# Design review: a minibinder against ribosome-binding factor A

The target was bacterial ribosome-binding factor A.

Target sequence: MSVRHKTREYIENLFGELKKHVQNGEHTIFNIYAKEEIDLQEFELVDVKVDFSDAESVKRFLDRTTRETLEGEVKGLKLIAMVIDKGDDYIFSSQVELDESIKESIKEKIEQLKEE

Starting binder sequence: QKKKKKKRKELFLLLLKITRLAIDGKTEEVERELEDFDFSDDFDEDEINKFLSYAVMASNFNDEVVDAFFNVLYKILSQ

A model of the two together, with the target as the first chain:
Amino acid sequence: MSVRHKTREYIENLFGELKKHVQNGEHTIFNIYAKEEIDLQEFELVDVKVDFSDAESVKRFLDRTTRETLEGEVKGLKLIAMVIDKGDDYIFSSQVELDESIKESIKEKIEQLKEE
Amino acid sequence: QKKKKKKRKELFLLLLKITRLAIDGKTEEVERELEDFDFSDDFDEDEINKFLSYAVMASNFNDEVVDAFFNVLYKILSQ
């Protein structure tokens, strides 16, 4: 099997797994706010509930996220990333590069919020 | 570093925009935006995951755009 075919299959499988997890209702997206350069001790998480079966819920989320990205700093922090929980892992959508140490700190804080 | 940071922000905004267009049924506009954006540089695993996340969001409301998202990804992976 060629490397290209293997990579294509990976993407198609990942898409199917994500679709399965989000298709049936409300999910929490975690918006990450930080200063321009990520500091592990100075980021904030805001959970946003999005019903992926409801077009208006998704539109409100997209419109809010777009506005916050364009407006720059809010209270000294910028929206830099979103995290989607796909059940067995987390998907990061980020304006900045996130190294593994930063990703682990974010995951730990999300897990703490889930236990509350 | 500024060029790379600006490109990541532009991709982030693009993905929000095209997902919004997809939900509104504006399939041709989604296809045009994806065709016009320069995906050639520094596309890493995080950018692939980002792209797929938005493709999933769009696909819940507009099946017609799925091929457009995948065609872009297949081009990127063949570089």

All structures and outcomes came from computation, and none was measured in an experiment.

## 1. T19S and R20I

The first candidate carried T19S and R20I and scored far below the starting design, which remained the template, the best design so far. In binder helix 1, Thr19 had rested against target Leu62, which the smaller serine only grazed. Ile20 still touched target Leu62 and Asp63 but could not reproduce Arg20's salt bridge to Asp63. Either loss could have contributed.

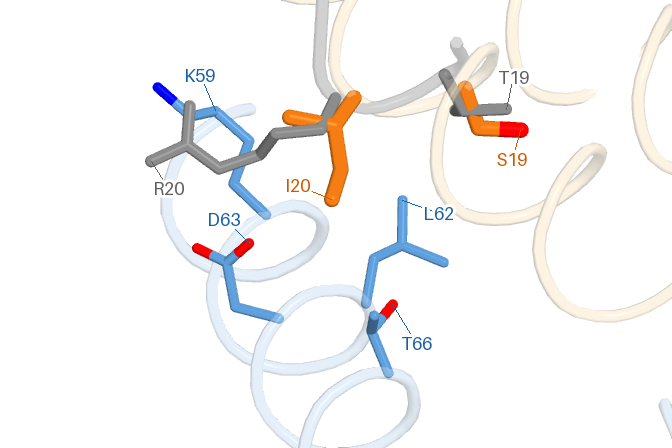
T19S and R20I near target Lys59, Leu62 and Asp63, with old side chains gray, new ones orange and target residues blue. Dashes in these pictures mark polar contacts in a single prediction; only those that persist from model to model count as bonds in the text.

## 2. L13P, N60H and Y74A

With L13P, N60H and Y74A, the candidate ranked far worse and could not be placed reliably on the target. In the template, Leu13 had touched target Thr69 and Leu70, Asn60 had hydrogen-bonded to target Lys19 and the Phe52 backbone, and Tyr74 to target Arg8 and Glu12. Alanine lacked the hydroxyl for such bonds, and proline may have disrupted helix 1.

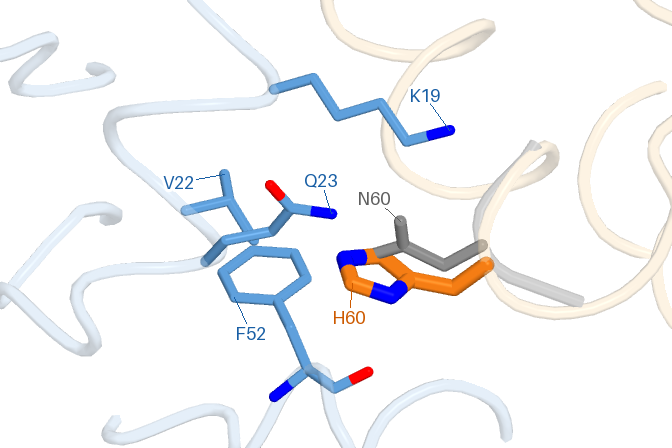
N60H beside target Lys19, Val22, Gln23 and Phe52.

## 3. F12W, R20K and L52A

Combining F12W, R20K and L52A left the candidate far behind in the prediction, with no dependable binding arrangement. Binder Phe12 had nestled among target Thr65, Thr69 and Met82, and binder Leu52 against target Ile11, Leu14 and Phe15. Tryptophan may have crowded the first site and alanine underfilled the second, while lysine may have altered the salt bridge to target Asp63.

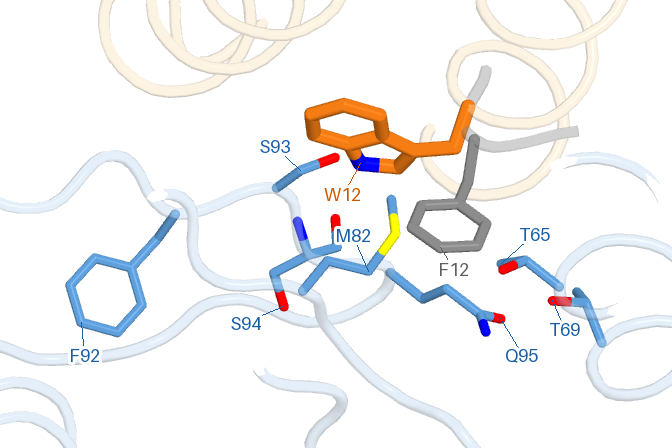
F12W laid onto the template's pose, near target Thr65, Thr69, Met82 and Gln95.

## 4. R20E, A55I and F70R

The replacements R20E, A55I and F70R gave a far inferior score and an uncertain placement. Glutamate would have put a negative charge beside target Asp63, formerly Arg20's partner. Binder Ala55 and Phe70 had both touched target Phe15, so extra bulk and charge around that nonpolar ring were also plausible costs.

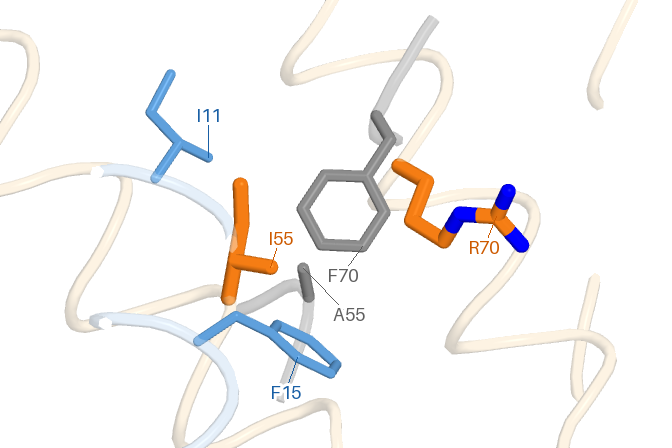
F70R and A55I overlaid on the template's pose, beside target Ile11 and Phe15.

## 5. L16W, L52Y and N60Y

The candidate bearing L16W, L52Y and N60Y ranked far below the template, and its position on the target was unresolved. Binder Leu16 had lain against target Thr65 and Thr66, while binder Leu52 and Asn60 had faced the target's first helix. Each replacement introduced a larger aromatic side chain, suggesting overcrowding.

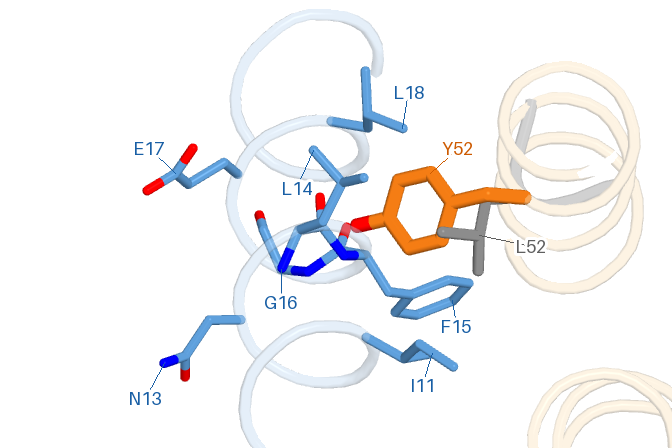
L52Y superimposed on the template's pose, near target Ile11, Leu14, Phe15 and Leu18.

## 6. I23V and V66R

I23V with V66R came out behind the template. Shortening binder Ile23 to valine preserved contact with target Ala55 and Lys59 but lost Val58. Binder Arg66 still touched target Phe15, while the hydrogen bond from binder Asn60 to target Lys19 disappeared. Thinner packing or a positive charge near Lys19 may have been responsible.

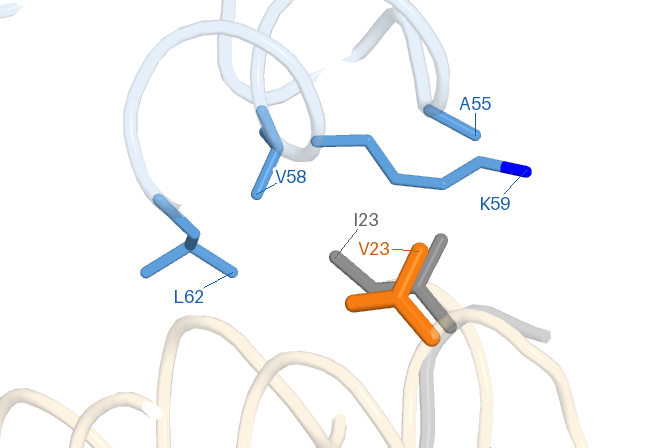
I23V facing target Ala55, Val58, Lys59 and Leu62.

## 7. F12L, F61L and L73Y

Together, F12L, F61L and L73Y scored far below the template and yielded no trustworthy pose. Leucine may have underfilled the site of binder Phe12 near target Met82, or that of binder Phe61 along target Phe52 to Ala55. Tyrosine also brought bulk and a hydroxyl where binder Leu73 had met target Ile11.

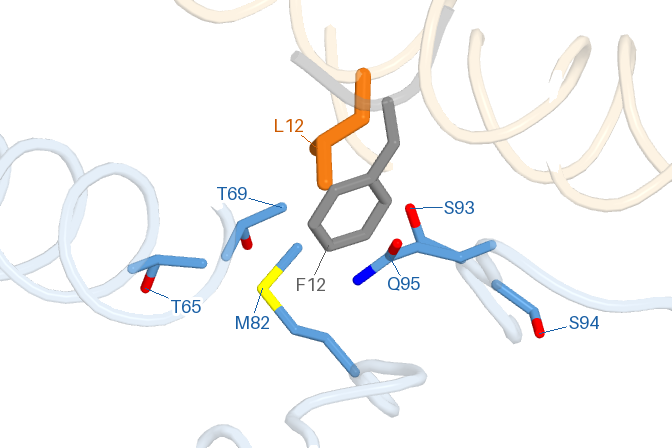
F12L laid onto the template's pose, among target Thr65, Thr69, Met82 and Ser93.

## 8. I23M, D24A and F70H

A candidate with I23M, D24A and F70H ranked far worse. Ala24 gave up the salt bridge to target Lys59, and binder Met23 and Arg20 both lacked contact with that lysine. His70 kept the contact with target Phe15 but offered a more polar ring. The result suggested a cost to releasing Lys59, although the histidine may have shared the blame.

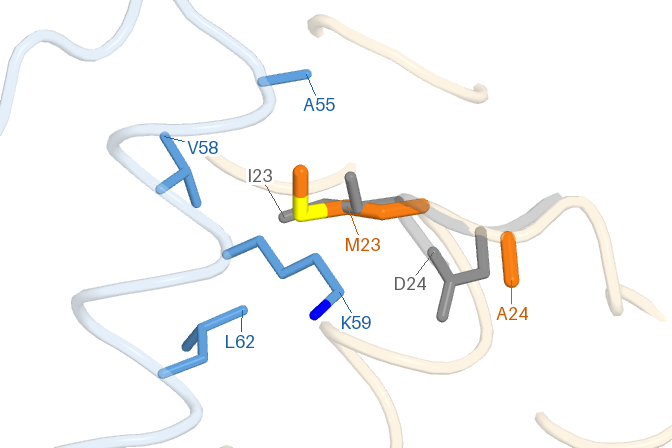
I23M and D24A near target Ala55, Val58 and Lys59.

## 9. K5L, T19F and Y74E

K5L, T19F and Y74E finished about level with the template and were not kept. Where Lys5 had only brushed target Gln95, Leu5 reached target Ile38 and Val96. Phe19 extended beyond target Leu62 to Phe52 and Val58. Glu74 exchanged tyrosine's hydrogen bonds to target Arg8 and Glu12 for a salt bridge with Arg8. Losses elsewhere, including binder Leu52 against target Phe15, may have offset the gains.

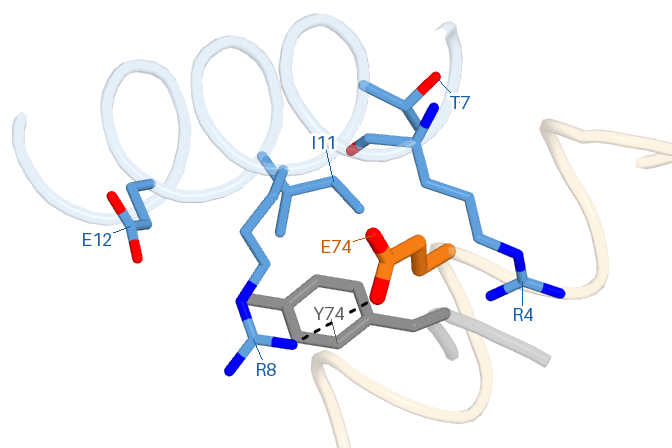
Y74E beside target Arg4, Thr7, Arg8 and Glu12.

## 10. L13I, Y54L and N60Q

The set L13I, Y54L and N60Q was far inferior by the score. Ile13 retained leucine's partners, but Leu54 scarcely reached target Met82, which tyrosine had contacted. Gln60 lay against target Val22 without asparagine's hydrogen bonds, and binder Ser59 lost its bond to target Lys19. The changed contacts pointed toward helix 3 as the likelier source of the drop.

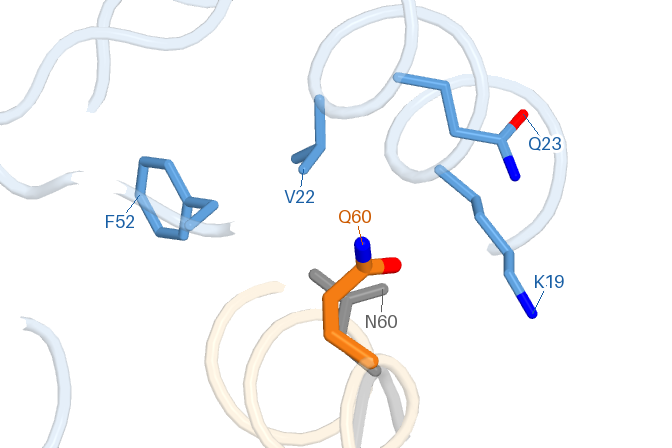
N60Q near target Lys19, Val22 and Phe52.

## 11. K5N and V56A

K5N and V56A came out ahead in the prediction, and this candidate became the template. Asn5 replaced lysine's glancing contact by touching target Val96 and hydrogen-bonding to the Glu97 backbone. Ala56 kept target Phe15, Leu18 and Lys19 while releasing Val22. The new bond may have secured helix 1, or the smaller residue may have let helix 3 settle more comfortably; neither replacement was tested alone.

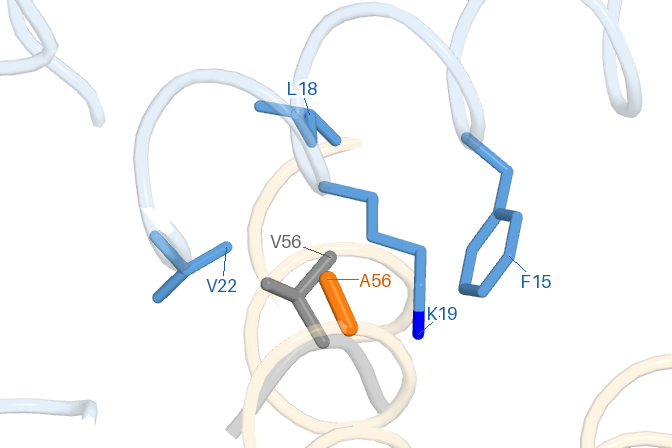
V56A against target Phe15, Leu18, Lys19 and Val22.

## 12. D42P and M57I

Adding D42P and M57I left the ranking essentially unchanged, and the template stood. In the binder's loop, proline removed Asp42's hydrogen bond to target Ser2 and salt bridge to Arg4. Ile57 kept methionine's contact with target Phe52 and traded Val58 for Val22. Either the loop contacts mattered little or new packing compensated for them.

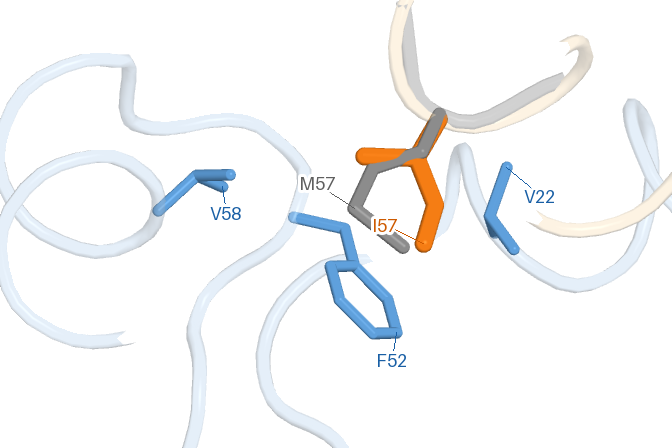
M57I among target Val22, Phe52 and Val58.

## 13. N5E, R8K and I76V

The candidate with N5E, R8K and I76V scored about the same and was set aside. Glu5 lost the hydrogen bond to the target Glu97 backbone, whereas Lys8 preserved arginine's salt bridge to that residue. Val76 no longer held target Val3. This weakened the case that Asn5's hydrogen bond was essential.

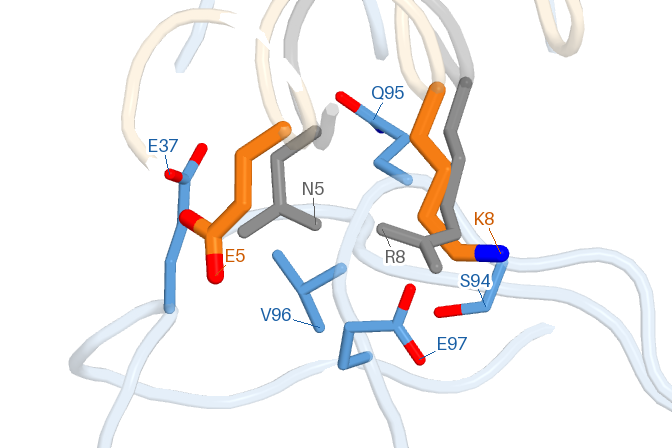
R8K and N5E near target Gln95, Val96 and Glu97.

## 14. K50E, F61H and V66E

With K50E, F61H and V66E, the candidate scored above the template and took its place. Glu50 added a hydrogen bond to target Ser93, which lysine had merely touched. His61 gave up phenylalanine's contact with target Val58 but hydrogen-bonded to the Phe52 backbone. Glu66 stayed against target Phe15 and gained a salt bridge to Lys19.

The contrast with Arg66 in candidate 6 was consistent with a preference for negative charge there, although neither candidate isolated that position.

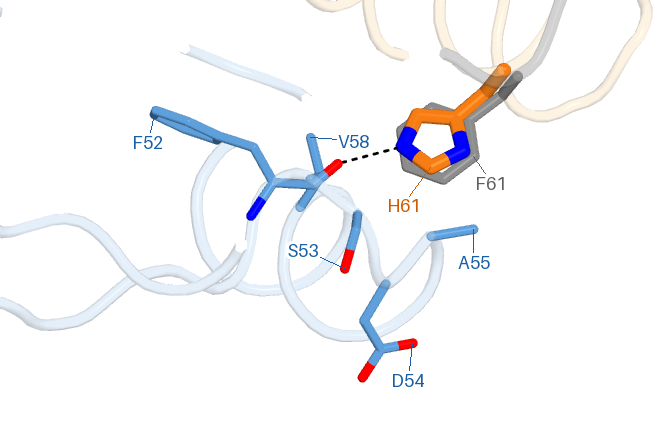
F61H alongside target Phe52, Ser53, Asp54, Ala55 and Val58.

## 15. D24N, E45R and N49Y

D24N, E45R and N49Y put the candidate far behind the new template. The first two replacements removed salt bridges to target Lys59 and Lys6, and the bridge from binder Asp46 to target Lys103 also vanished. Tyr49 reached beyond target Ile91 to Leu14, Leu18 and Lys86 and hydrogen-bonded to Asp89, apparently without making up for the lost charge pairs.

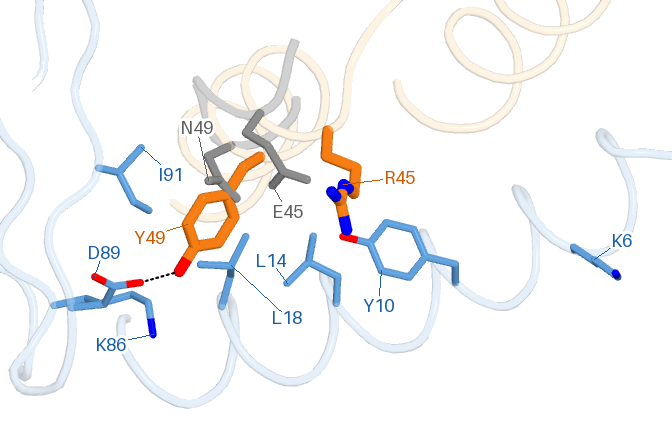
N49Y and E45R near target Lys6, Tyr10, Leu14, Asp89 and Ile91.

## 16. N5M, N49L and Y54F

The combination of N5M, N49L and Y54F ranked far worse, and the binder shifted on the target. Position 5 moved from target Val96 and Glu97 to Glu37, and position 49 from target Ile91 to Leu14. Binder Tyr54 had made only light contact in this template, whereas Phe54 engaged target Ile29, Phe61, Met82 and Ile84. Helix 1 lost contacts with target Gln95, Asp63 and Lys59, so the more hydrophobic surface may have encouraged a poorer overall fit.

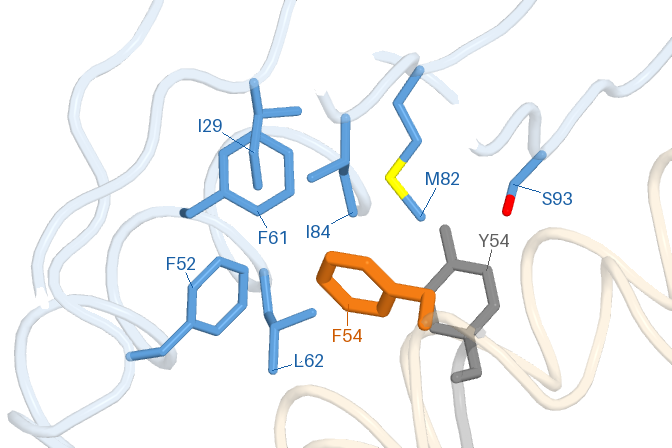
Y54F near target Ile29, Phe61, Met82 and Ile84, with the old binder laid onto the new pose.

## 17. D41E, S53P and Y74M

D41E, S53P and Y74M proved inferior by the score. Neither acid at binder position 41 made lasting contact. Pro53 sat closer than serine to target Leu18, Ile84 and Ile91 but may have strained helix 3. Met74 touched target Arg8 and Ile11 without tyrosine's hydrogen bond to Glu12 and, unlike the earlier Glu74, offered no salt bridge in exchange.

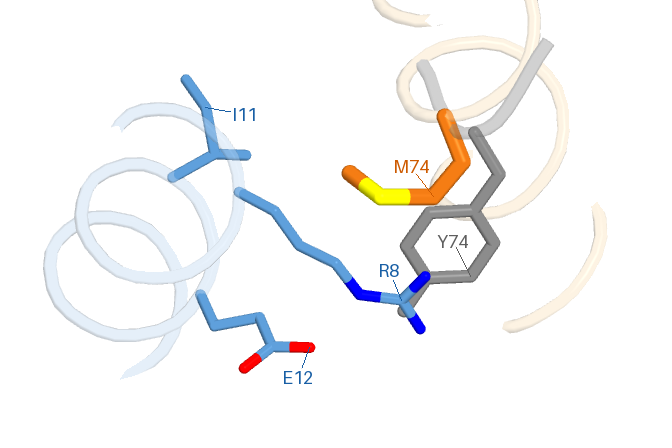
Y74M beside target Arg8, Ile11 and Glu12.

## 18. E45D, A55S and A56L

The candidate carrying E45D, A55S and A56L scored far below the template. The shorter Asp45 lost the salt bridge to target Lys6, and Ser55 only skimmed target Phe15. Leu56 regained the contact with target Val22 that valine had once made, but binder Leu52 lost target Ile11 and binder Glu66 lost target Phe15. As in candidate 11, a small residue at position 56 appeared to fit better, though the accompanying replacements left this uncertain.

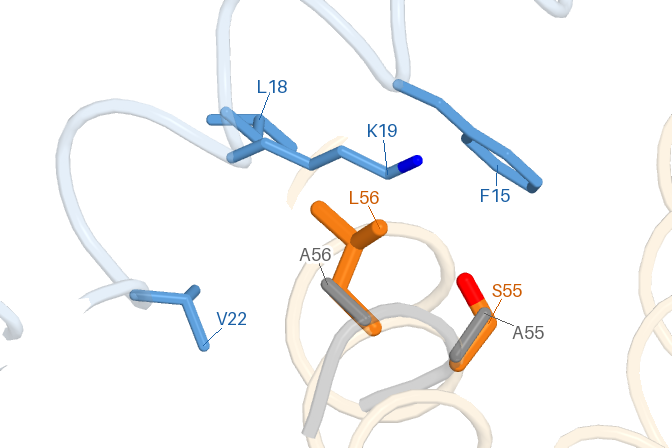
A56L and A55S facing target Phe15, Leu18, Lys19 and Val22.

## 19. F43L and I76V

F43L with I76V ranked on a par with the template and was not adopted. Binder Phe43 and Ile76 had both touched target Val3, with Phe43 also forming a hydrogen bond between the backbones. Neither replacement maintained contact, suggesting that this grip on the target's N-terminus contributed little.

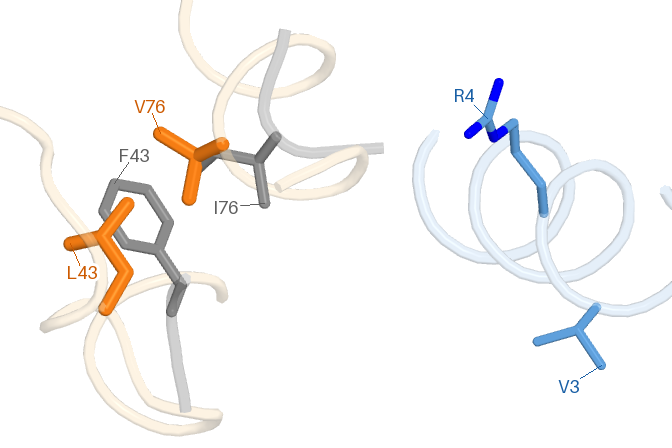
F43L and I76V near target Val3 and Arg4.

## The final design and what the predictions favored

Candidate 14 was the best overall, carrying K5N, K50E, V56A, F61H and V66E. It ranked far better than the starting design, and its interface was predicted with confidence.

Final binder sequence: QKKKNKKRKELFLLLLKITRLAIDGKTEEVERELEDFDFSDDFDEDEINEFLSYAAMASNHNDEVEDAFFNVLYKILSQ

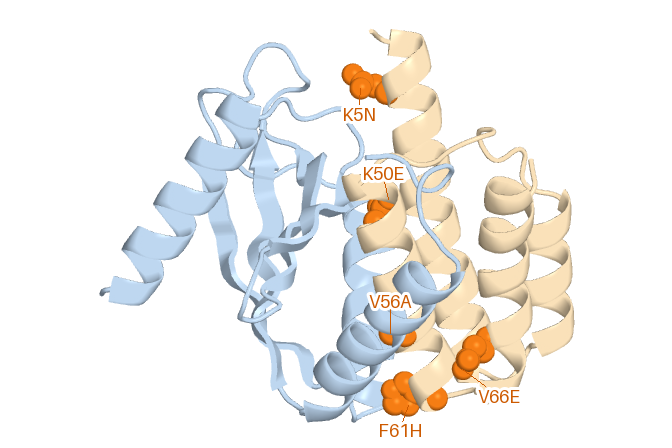
The final complex, with the target pale blue, the binder pale orange and side chains that differ from the start shown as orange spheres.

Because replacements were always made in groups, the preferences at individual positions remained inferences. The predictions favored two largely nonpolar contact surfaces. On binder helix 1, Phe12, Leu13, Leu16 and Ile23 followed the target helix from Ala55 to Leu70, with the phenylalanine also reaching Met82. On helices 3 and 4, binder Leu52, Phe70 and Leu73 covered the target's Ile11 and Phe15 patch, accompanied by small alanines at positions 55 and 56.

Around these surfaces, the predictions favored complementary charges: binder Arg20 for target Asp63, and binder Asp24, Glu45, Asp46 and Glu66 for target Lys59, Lys6, Lys103 and Lys19, respectively. Hydrogen-bonding side chains at binder positions 50, 61 and 74 suited target Ser93, the Phe52 backbone and Glu12. Binder positions 5, 8, 42, 43, 57 and 76 tolerated some variation.

The predictions disfavored candidates that put proline in a helix, resized binder Phe12 or Leu52, made position 70 polar, or enlarged Ala56 or Asn60. They also went against those that broke the salt bridges to target Lys6, Lys59 or Asp63, even when a larger side chain gained contacts elsewhere.